# Tuning a minibinder against a Bacteroides LytTR-type domain

The starting design was a 93-residue minibinder that laid one strand alongside a strand of its target and rested a helix on the neighboring surface. That target was an HTH LytTR-type domain-containing protein from Bacteroides, and the sequence here may cover just one domain of it.

Target: MKENSIKPYCYCGESESSLVDNAIFVYFGDEYRRVLLDEILWLEASGSYCVLCMENGAEITVSYPLDRIFNNDLPRGKFQRIHRSYAINVFKVTGFAGNYVHIGKKMLPVSESHKKNFLACFHKIYSKRALGK

Starting binder: GTHVYEVTLRKYSSGTVSAEFLANGKPHIVNAPPEDVLDAAALPDEQTVEIEVLSADMPVDEVADRIRRRFGTDALSRRFLRALARQLLRAAR

Here is the predicted structure of the unmutated complex.
Amino acid sequence: MKENSIKPYCYCGESESSLVDNAIFVYFGDEYRRVLLDEILWLEASGSYCVLCMENGAEITVSYPLDRIFNNDLPRGKFQRIHRSYAINVFKVTGFAGNYVHIGKKMLPVSESHKKNFLACFHKIYSKRALGK
Amino acid sequence: GTHVYEVTLRKYSSGTVSAEFLANGKPHIVNAPPEDVLDAAALPDEQTVEIEVLSADMPVDEVADRIRRRFGTDALSRRFLRALARQLLRAAR
Repeated sequence: MKENSIKPYCYCGESESSLVDNAIFVYFGDEYRRVLLDEILWLEASGSYCVLCMENGAEITVSYPLDRIFNNDLPRGKFQRIHRSYAINVFKVTGFAGNYVHIGKKMLPVSESHKKNFLACFHKIYSKRALGK
Repeated sequence: GTHVYEVTLRKYSSGTVSAEFLANGKPHIVNAPPEDVLDAAALPDEQTVEIEVLSADMPVDEVADRIRRRFGTDALSRRFLRALARQLLRAAR
């Protein structure tokens, strides 16, 4: 049984935003199913599909390319492109160095062209040895 | 190495189809929006087949052809078959 409740909405002038801003709703089966943004580790390109790689190890595809999902369906400041094939949830990064990032149980490549923007997401305690790598 | 996956295809009243399989206990779900279901009437409500992936290096189109043959249908778009094939290949790595 669904619970009926009326929730306030917010209108921001030139753009509209949804009241539910911690999740996206992916249509499959006969319904929109909730996917919490904090449960997404990374997105991966799969041709014209995009794979949502979940914290619990599940993989859910959506039928739009990574660029489309990243630019249209995700909030600014939670996800960062690191590679032509990857966008990561910056709040789920557990470590990084040179040209890679640790997220969940995986190590993903960071391309040279994305490196500056990727590194800018994180406050780093300065280390002379690490900066040379 | 050779892997065998049990892939379940489900047809929904919305006109969508999903394919689902487990790899190392983790679900992989591939959705086909209505534009990827070329002939919904030709599909049963649910069908499970076994798909062999001989190595993670198989070409995507070879796996996609195997999927099509095992489901015995032309009702699914090539785009969807490739997406499912990519997931099977990812699981085989």

All structures and outcomes here come from computed predictions, with nothing measured experimentally.

The binder's third strand, K26 to N31, formed backbone hydrogen bonds with target E59 and T61. Its second helix placed R79 and A83 against target Y49, R86 on target S46, Q87 near target V51, E59 and T61, and R90 in salt bridges with target E44 and E59. Elsewhere, binder loop residues S13 and S14 hydrogen-bonded to target D30.

Each mutant was made from the best design so far, called the reference, and compared with it.

## The helix and the loop after the pairing strand

The R86L mutant was predicted to bind less strongly than the starting design. Arginine had rested on target S46 and hydrogen-bonded to its backbone. Leucine kept the contact but has no polar group for the bond, and the backbones of binder I29 and N31 also lost bonds to target T61. Those missing polar interactions may explain the cost.

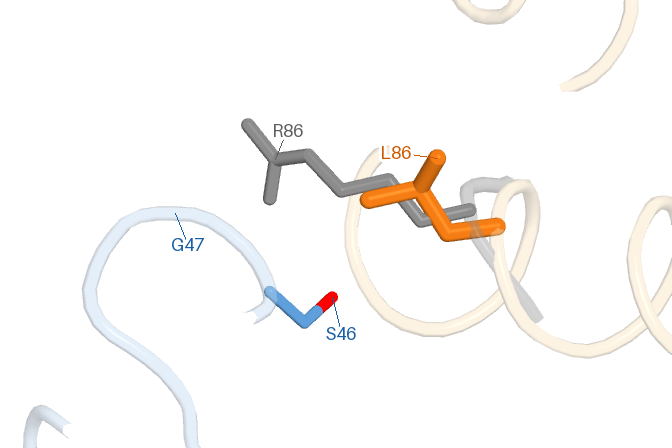
R86L near target S46 and G47, with the old side chain in gray, the new one in orange and target residues in blue. Dashes in these pictures mark polar contacts in a single prediction; the text counts only contacts that most of the models share.

The A32L change hurt predicted binding badly. Both alanine and leucine only grazed target Y49 from this loop position, so the local contacts do not explain the result. Farther away, binder S13 and S14 lost hydrogen bonds to target D30, which suggests that the larger side chain shifted how the binder sat.

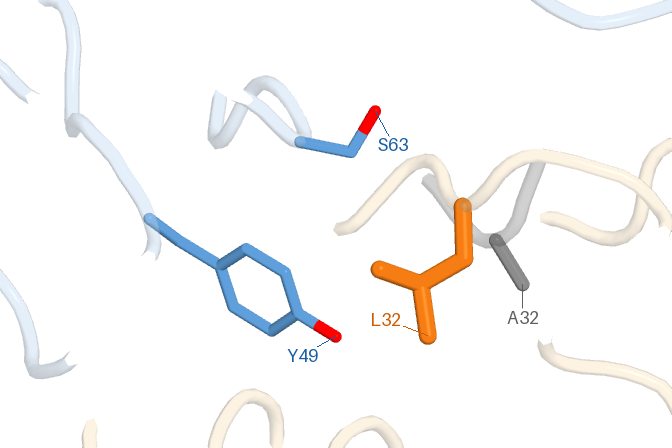
A32L beside target Y49 and S63.

Compared with the reference, the binder carrying R90Y showed a large loss of computed affinity. Tyrosine still lay against target E44 and E59, but a neutral ring cannot replace arginine's salt bridges. Hydrogen bonds to target T61 and S46 disappeared as well. This acidic patch seemed to need a complementary charge.

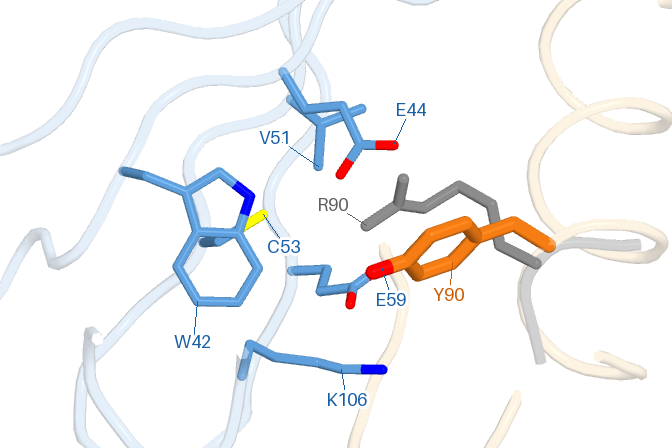
R90Y among target residues including E44, V51, C53 and E59.

## The end of the strand near target F28

N31K appeared strongly detrimental to binding in the model. Asparagine had touched target F28 and hydrogen-bonded with target T61. Lysine stayed on F28 but reached to the backbone of target Y27 and gave up the T61 bonds, while binder I29 and Q87 also lost contacts with T61. A long, charged side chain may have pulled this end of the strand out of place.

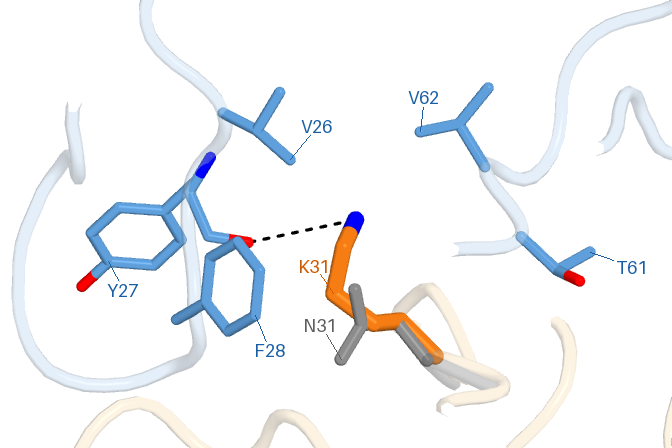
N31K with target Y27, F28 and T61.

The N31H mutant was predicted to bind about as strongly as the reference and was not kept. Histidine remained against target F28, and a backbone hydrogen bond to target Y49 replaced the bonds to T61. Asparagine itself was apparently dispensable here.

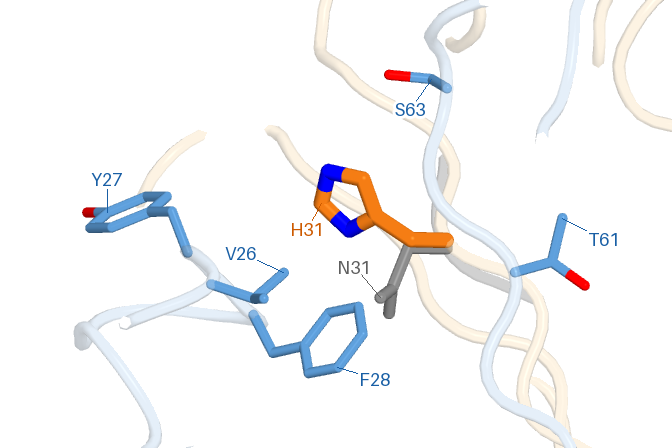
N31H near target F28, T61 and S63.

## Around target Y49, S46 and D30

The R79W change hurt modelled binding. Arginine had hydrogen-bonded to target S48 and leaned on target Y49, whereas tryptophan hardly reached either. The bonds to target T61 rearranged, and binder R86 lost its bond to the target S46 backbone. The rigid ring may have disturbed its surroundings while offering little in return.

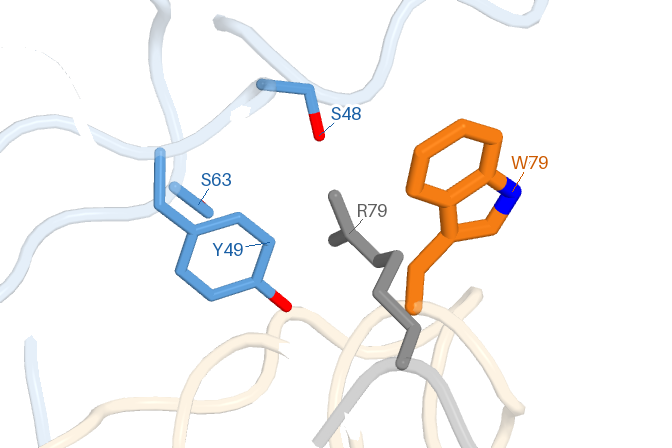
R79W next to target S48, Y49 and S63.

Against the reference, the binder carrying V30N and A83I showed a steep drop in predicted affinity. Binder V30 had sat on target T61, and A83 on target Y49. The mutant could not be placed reliably on the target, leaving no new contacts to interpret. Added polarity in the strand, a branched side chain in the helix, or both could have been responsible.

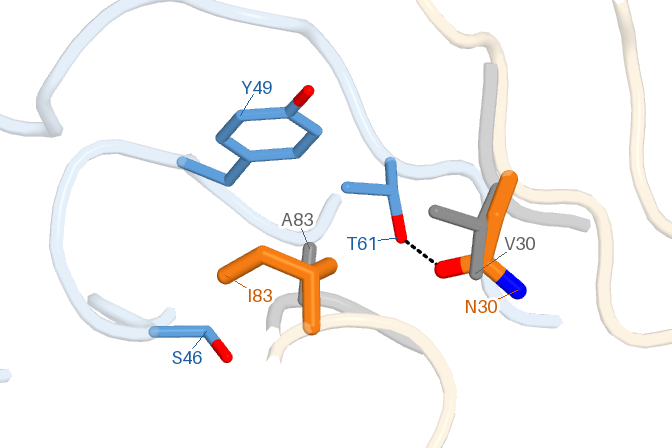
V30N and A83I with target S46, Y49 and T61.

Together, S14D and R86E appeared highly detrimental to computed binding. Serine had hydrogen-bonded to target D30; aspartate kept its contact with target Y27 but lost those bonds and brought a negative charge close to D30. Glutamate at binder position 86 hydrogen-bonded to target S46, though without arginine's bond to the backbone. Repulsion at D30 was a plausible contributor, but this mutant alone could not separate the changes.

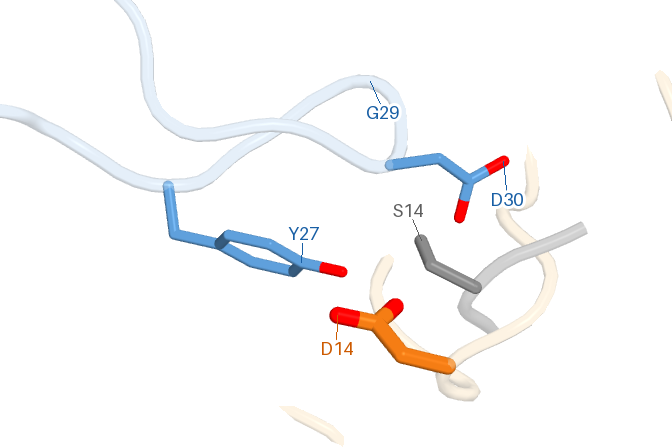
S14D beside target Y27, G29 and D30.

The mutant with R86T and Q87K was predicted to bind far less strongly. The original helix residues had together contacted target S46, V51, E59 and T61. No dependable arrangement of the new complex emerged, so neither change can be singled out, although a lysine near the acidic patch was evidently not enough to compensate.

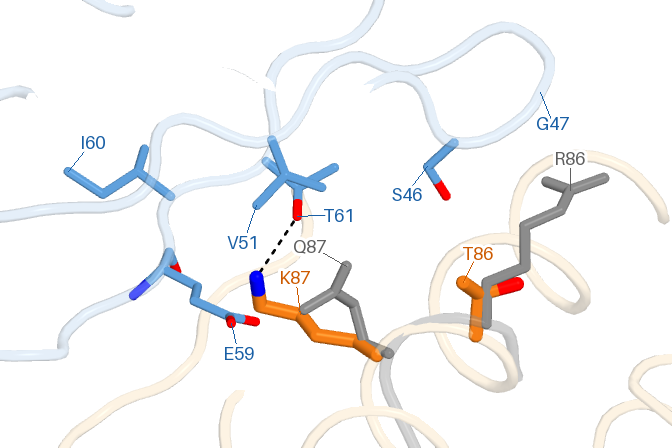
R86T and Q87K near target S46, V51, E59 and T61.

On its own, the R86E change hurt predicted binding. Glutamate only brushed target S46, where arginine had made close contact and a hydrogen bond. Binder Q87 picked up a bond to S46, and the bonds to target T61 were reshuffled. As with leucine, losing the link to the S46 backbone may have mattered. The loss was smaller than when S14D was also present, implying that the aspartate had added its own penalty.

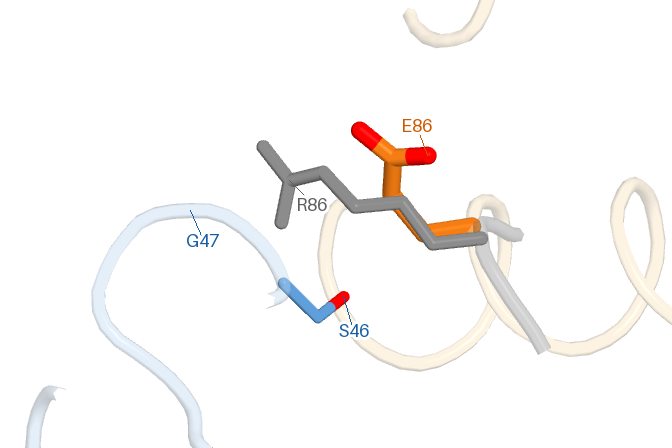
R86E beside target S46 and G47.

Relative to the reference, the binder carrying A83M lost computed affinity. Alanine had touched only target Y49, while methionine spread across target S46, Y49 and T61. However, binder R86 lost its bond to the S46 backbone, Q87 left target V51, and S14 lost a bond to target D30. The extra bulk probably crowded a place where the helix already sat close.

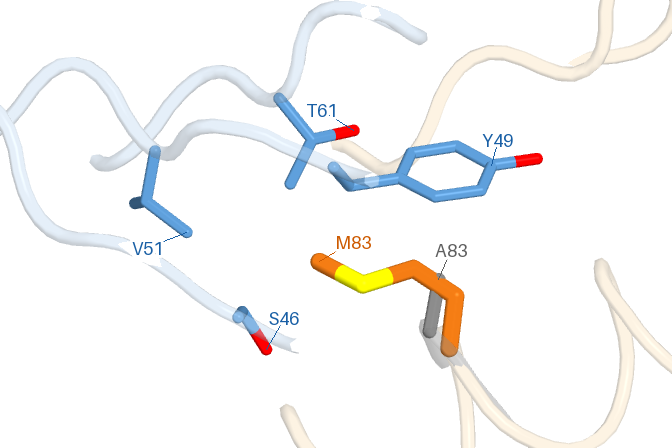
A83M among target S46, Y49, V51 and T61.

## The strand and helix around target E59

I29H appeared inconsequential for predicted binding, and the starting design remained the reference. This position's hydrogen bonds to target E59 and T61 ran through its backbone and survived the swap. Histidine gained contact with target F28 as binder N31 lost it, perhaps a roughly even trade despite some hydrogen bonds lost elsewhere.

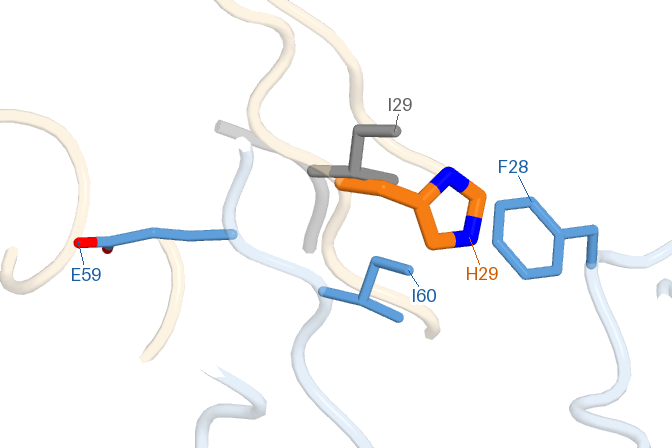
I29H with target F28, E59 and I60.

The H28R mutant was predicted to bind more strongly and became the reference. Histidine had simply lain against target E59; arginine kept that contact and added a salt bridge. Longer than histidine and reliably positive, it likely suited the glutamate better. The strand's bonds to target T61 also reorganized, with some lost and a backbone-to-backbone bond gained at binder N31.

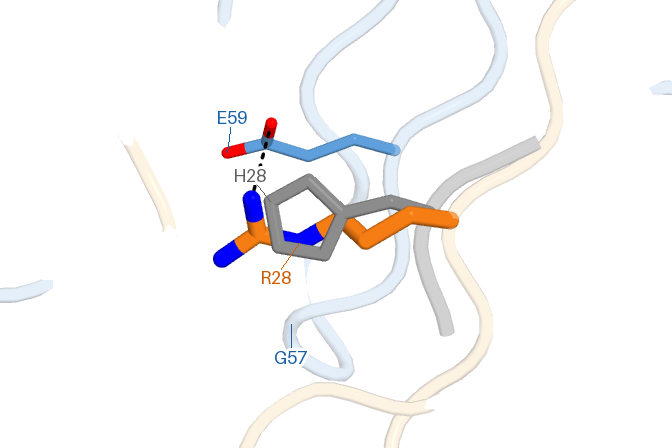
H28R near target G57 and E59.

With H28R in place, the R90V change severely hurt modelled binding. Short, nonpolar valine cannot form the salt bridges arginine had made with target E44 and E59, and the prediction gave no trustworthy placement for the binder. Taken with the tyrosine result, this pointed to a need for positive charge at position 90 that binder R28 could not cover.

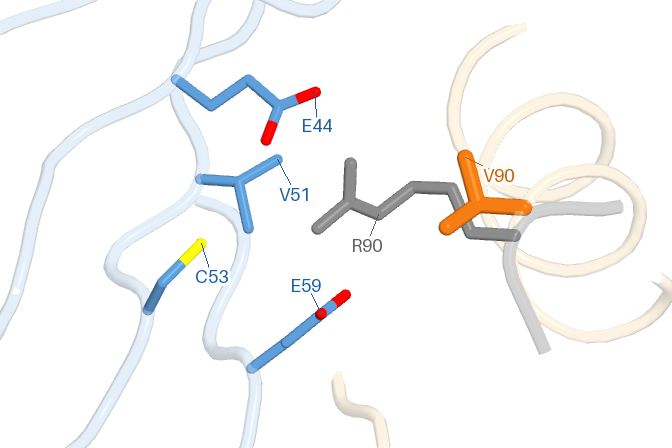
R90V with target E44, V51, C53 and E59.

## The loop facing target S63 and Y49

Compared with the reference, the binder carrying P33S gained predicted affinity, and the change was carried forward with H28R. Proline had rested against target S63, which serine only skimmed. Binder N31 regained a hydrogen bond to the target T61 backbone, while binder V30 lost a contact with target Y49. The direct contacts do not explain the gain, though removing proline's rigid ring may have let the adjoining strand settle.

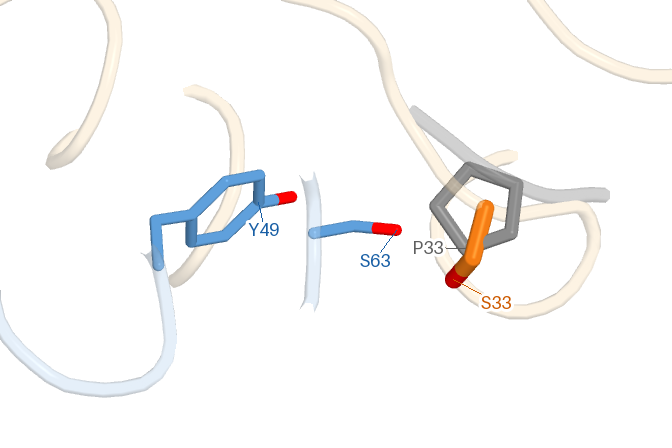
P33S beside target Y49 and S63.

The combination of D36G and Q87L appeared very damaging to binding in the model. It removed the side chains that hydrogen-bonded to target Y49 and E59, respectively, and the resulting complex was too uncertain to read. Glycine could also have loosened the binder's loop, but the separate effects remain unknown.

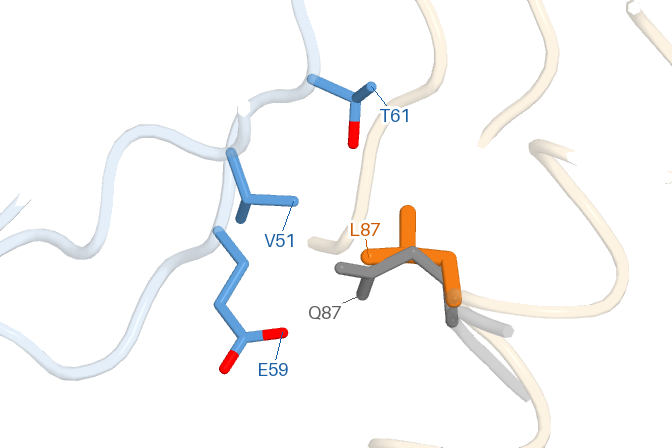
Q87L near target V51, E59 and T61.

## Around target F28 and G29

The N31V mutant was expected to bind about as strongly as the reference, which stayed unchanged. Valine preserved the contact with target F28 and the backbone pairing with target T61, but lost asparagine's side-chain bond. Binder V30 gained contact with target Y49 and R79 bonded to the target S63 backbone. Binder R86 left target S46, and Q87 switched from target E59 to S46. These shifts seem to have balanced out.

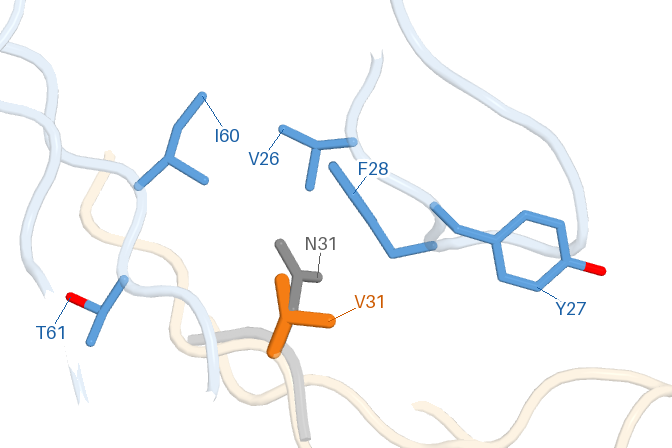
N31V among target F28, I60 and T61.

Making N31L and R79A together helped predicted binding, and both joined the reference. Leucine retained the contact with target F28 and the backbone pairing with T61, while alanine largely withdrew from target S48 and Y49. Binder I29 now touched target I60, and V30 touched Y49.

Leucine may suit the nonpolar surface around F28, and a small residue at position 79 may allow a closer fit than tryptophan did. Neither change was tested alone, so the credit belongs to the pair.

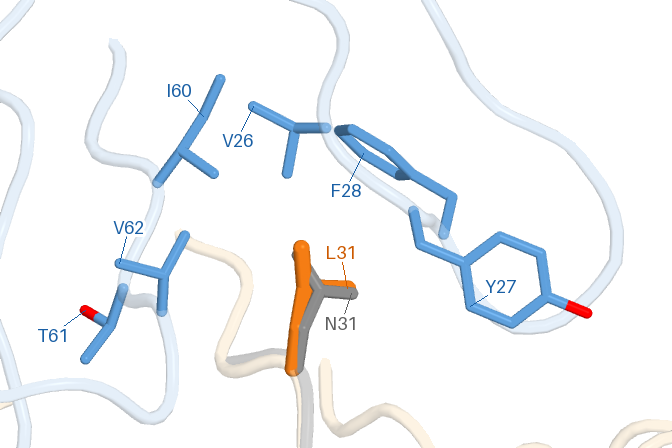
N31L with target V26, F28, I60, T61 and V62.

In comparison with that reference, the binder carrying T16S showed essentially no change in computed affinity and was not kept. Threonine, in the binder's second strand, had rested on target G29, which serine scarcely reached. Binder S14 and R86 also eased away from target Y27 and S46, respectively. Threonine's extra methyl group apparently contributed little.

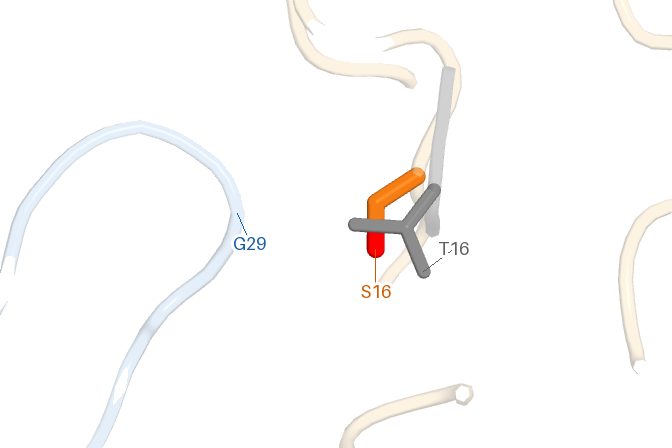
T16S beside target G29.

## The whole interface

The best design carried H28R, N31L, P33S and R79A. It was predicted to bind far better than the starting design, with a confidently modelled interface.

Final binder: GTHVYEVTLRKYSSGTVSAEFLANGKPRIVLASPEDVLDAAALPDEQTVEIEVLSADMPVDEVADRIRRRFGTDALSRAFLRALARQLLRAAR

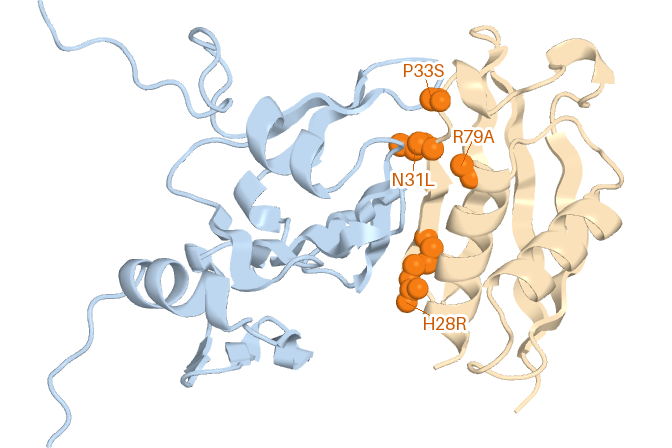
The final complex, with the target in pale blue, the binder in pale orange and side chains that differ from the start as orange spheres.

For this target, the predictions favor a binder strand whose backbone pairs with target E59 and T61 through positions 27, 29 and 31. Side chains there have some freedom: position 29 accepted histidine, and position 31 accepted histidine, valine and, alongside R79A, leucine against target F28. Lysine at 31 was strongly disfavored. Just beyond the strand, alanine was preferred to leucine at 32, and serine to proline at 33.

They also favor positive charge facing the acidic patch, with binder R28 meeting target E59 and binder R90 bridging E44 and E59. Arginine at binder position 86, able to bond to the target S46 backbone, fared better than leucine or glutamate. Around target Y49, the favored helix had alanine at 83 and, paired with N31L, at 79. Binder V30, D36 and Q87 are sensible to retain, although they were changed only in pairs.

The predictions argue against uncharged replacements at binder position 90, bulky hydrophobic residues at 79 or 83, and probably negative charge at 14, where a small, neutral hydrogen-bonding side chain suits the target loop around G29 and D30.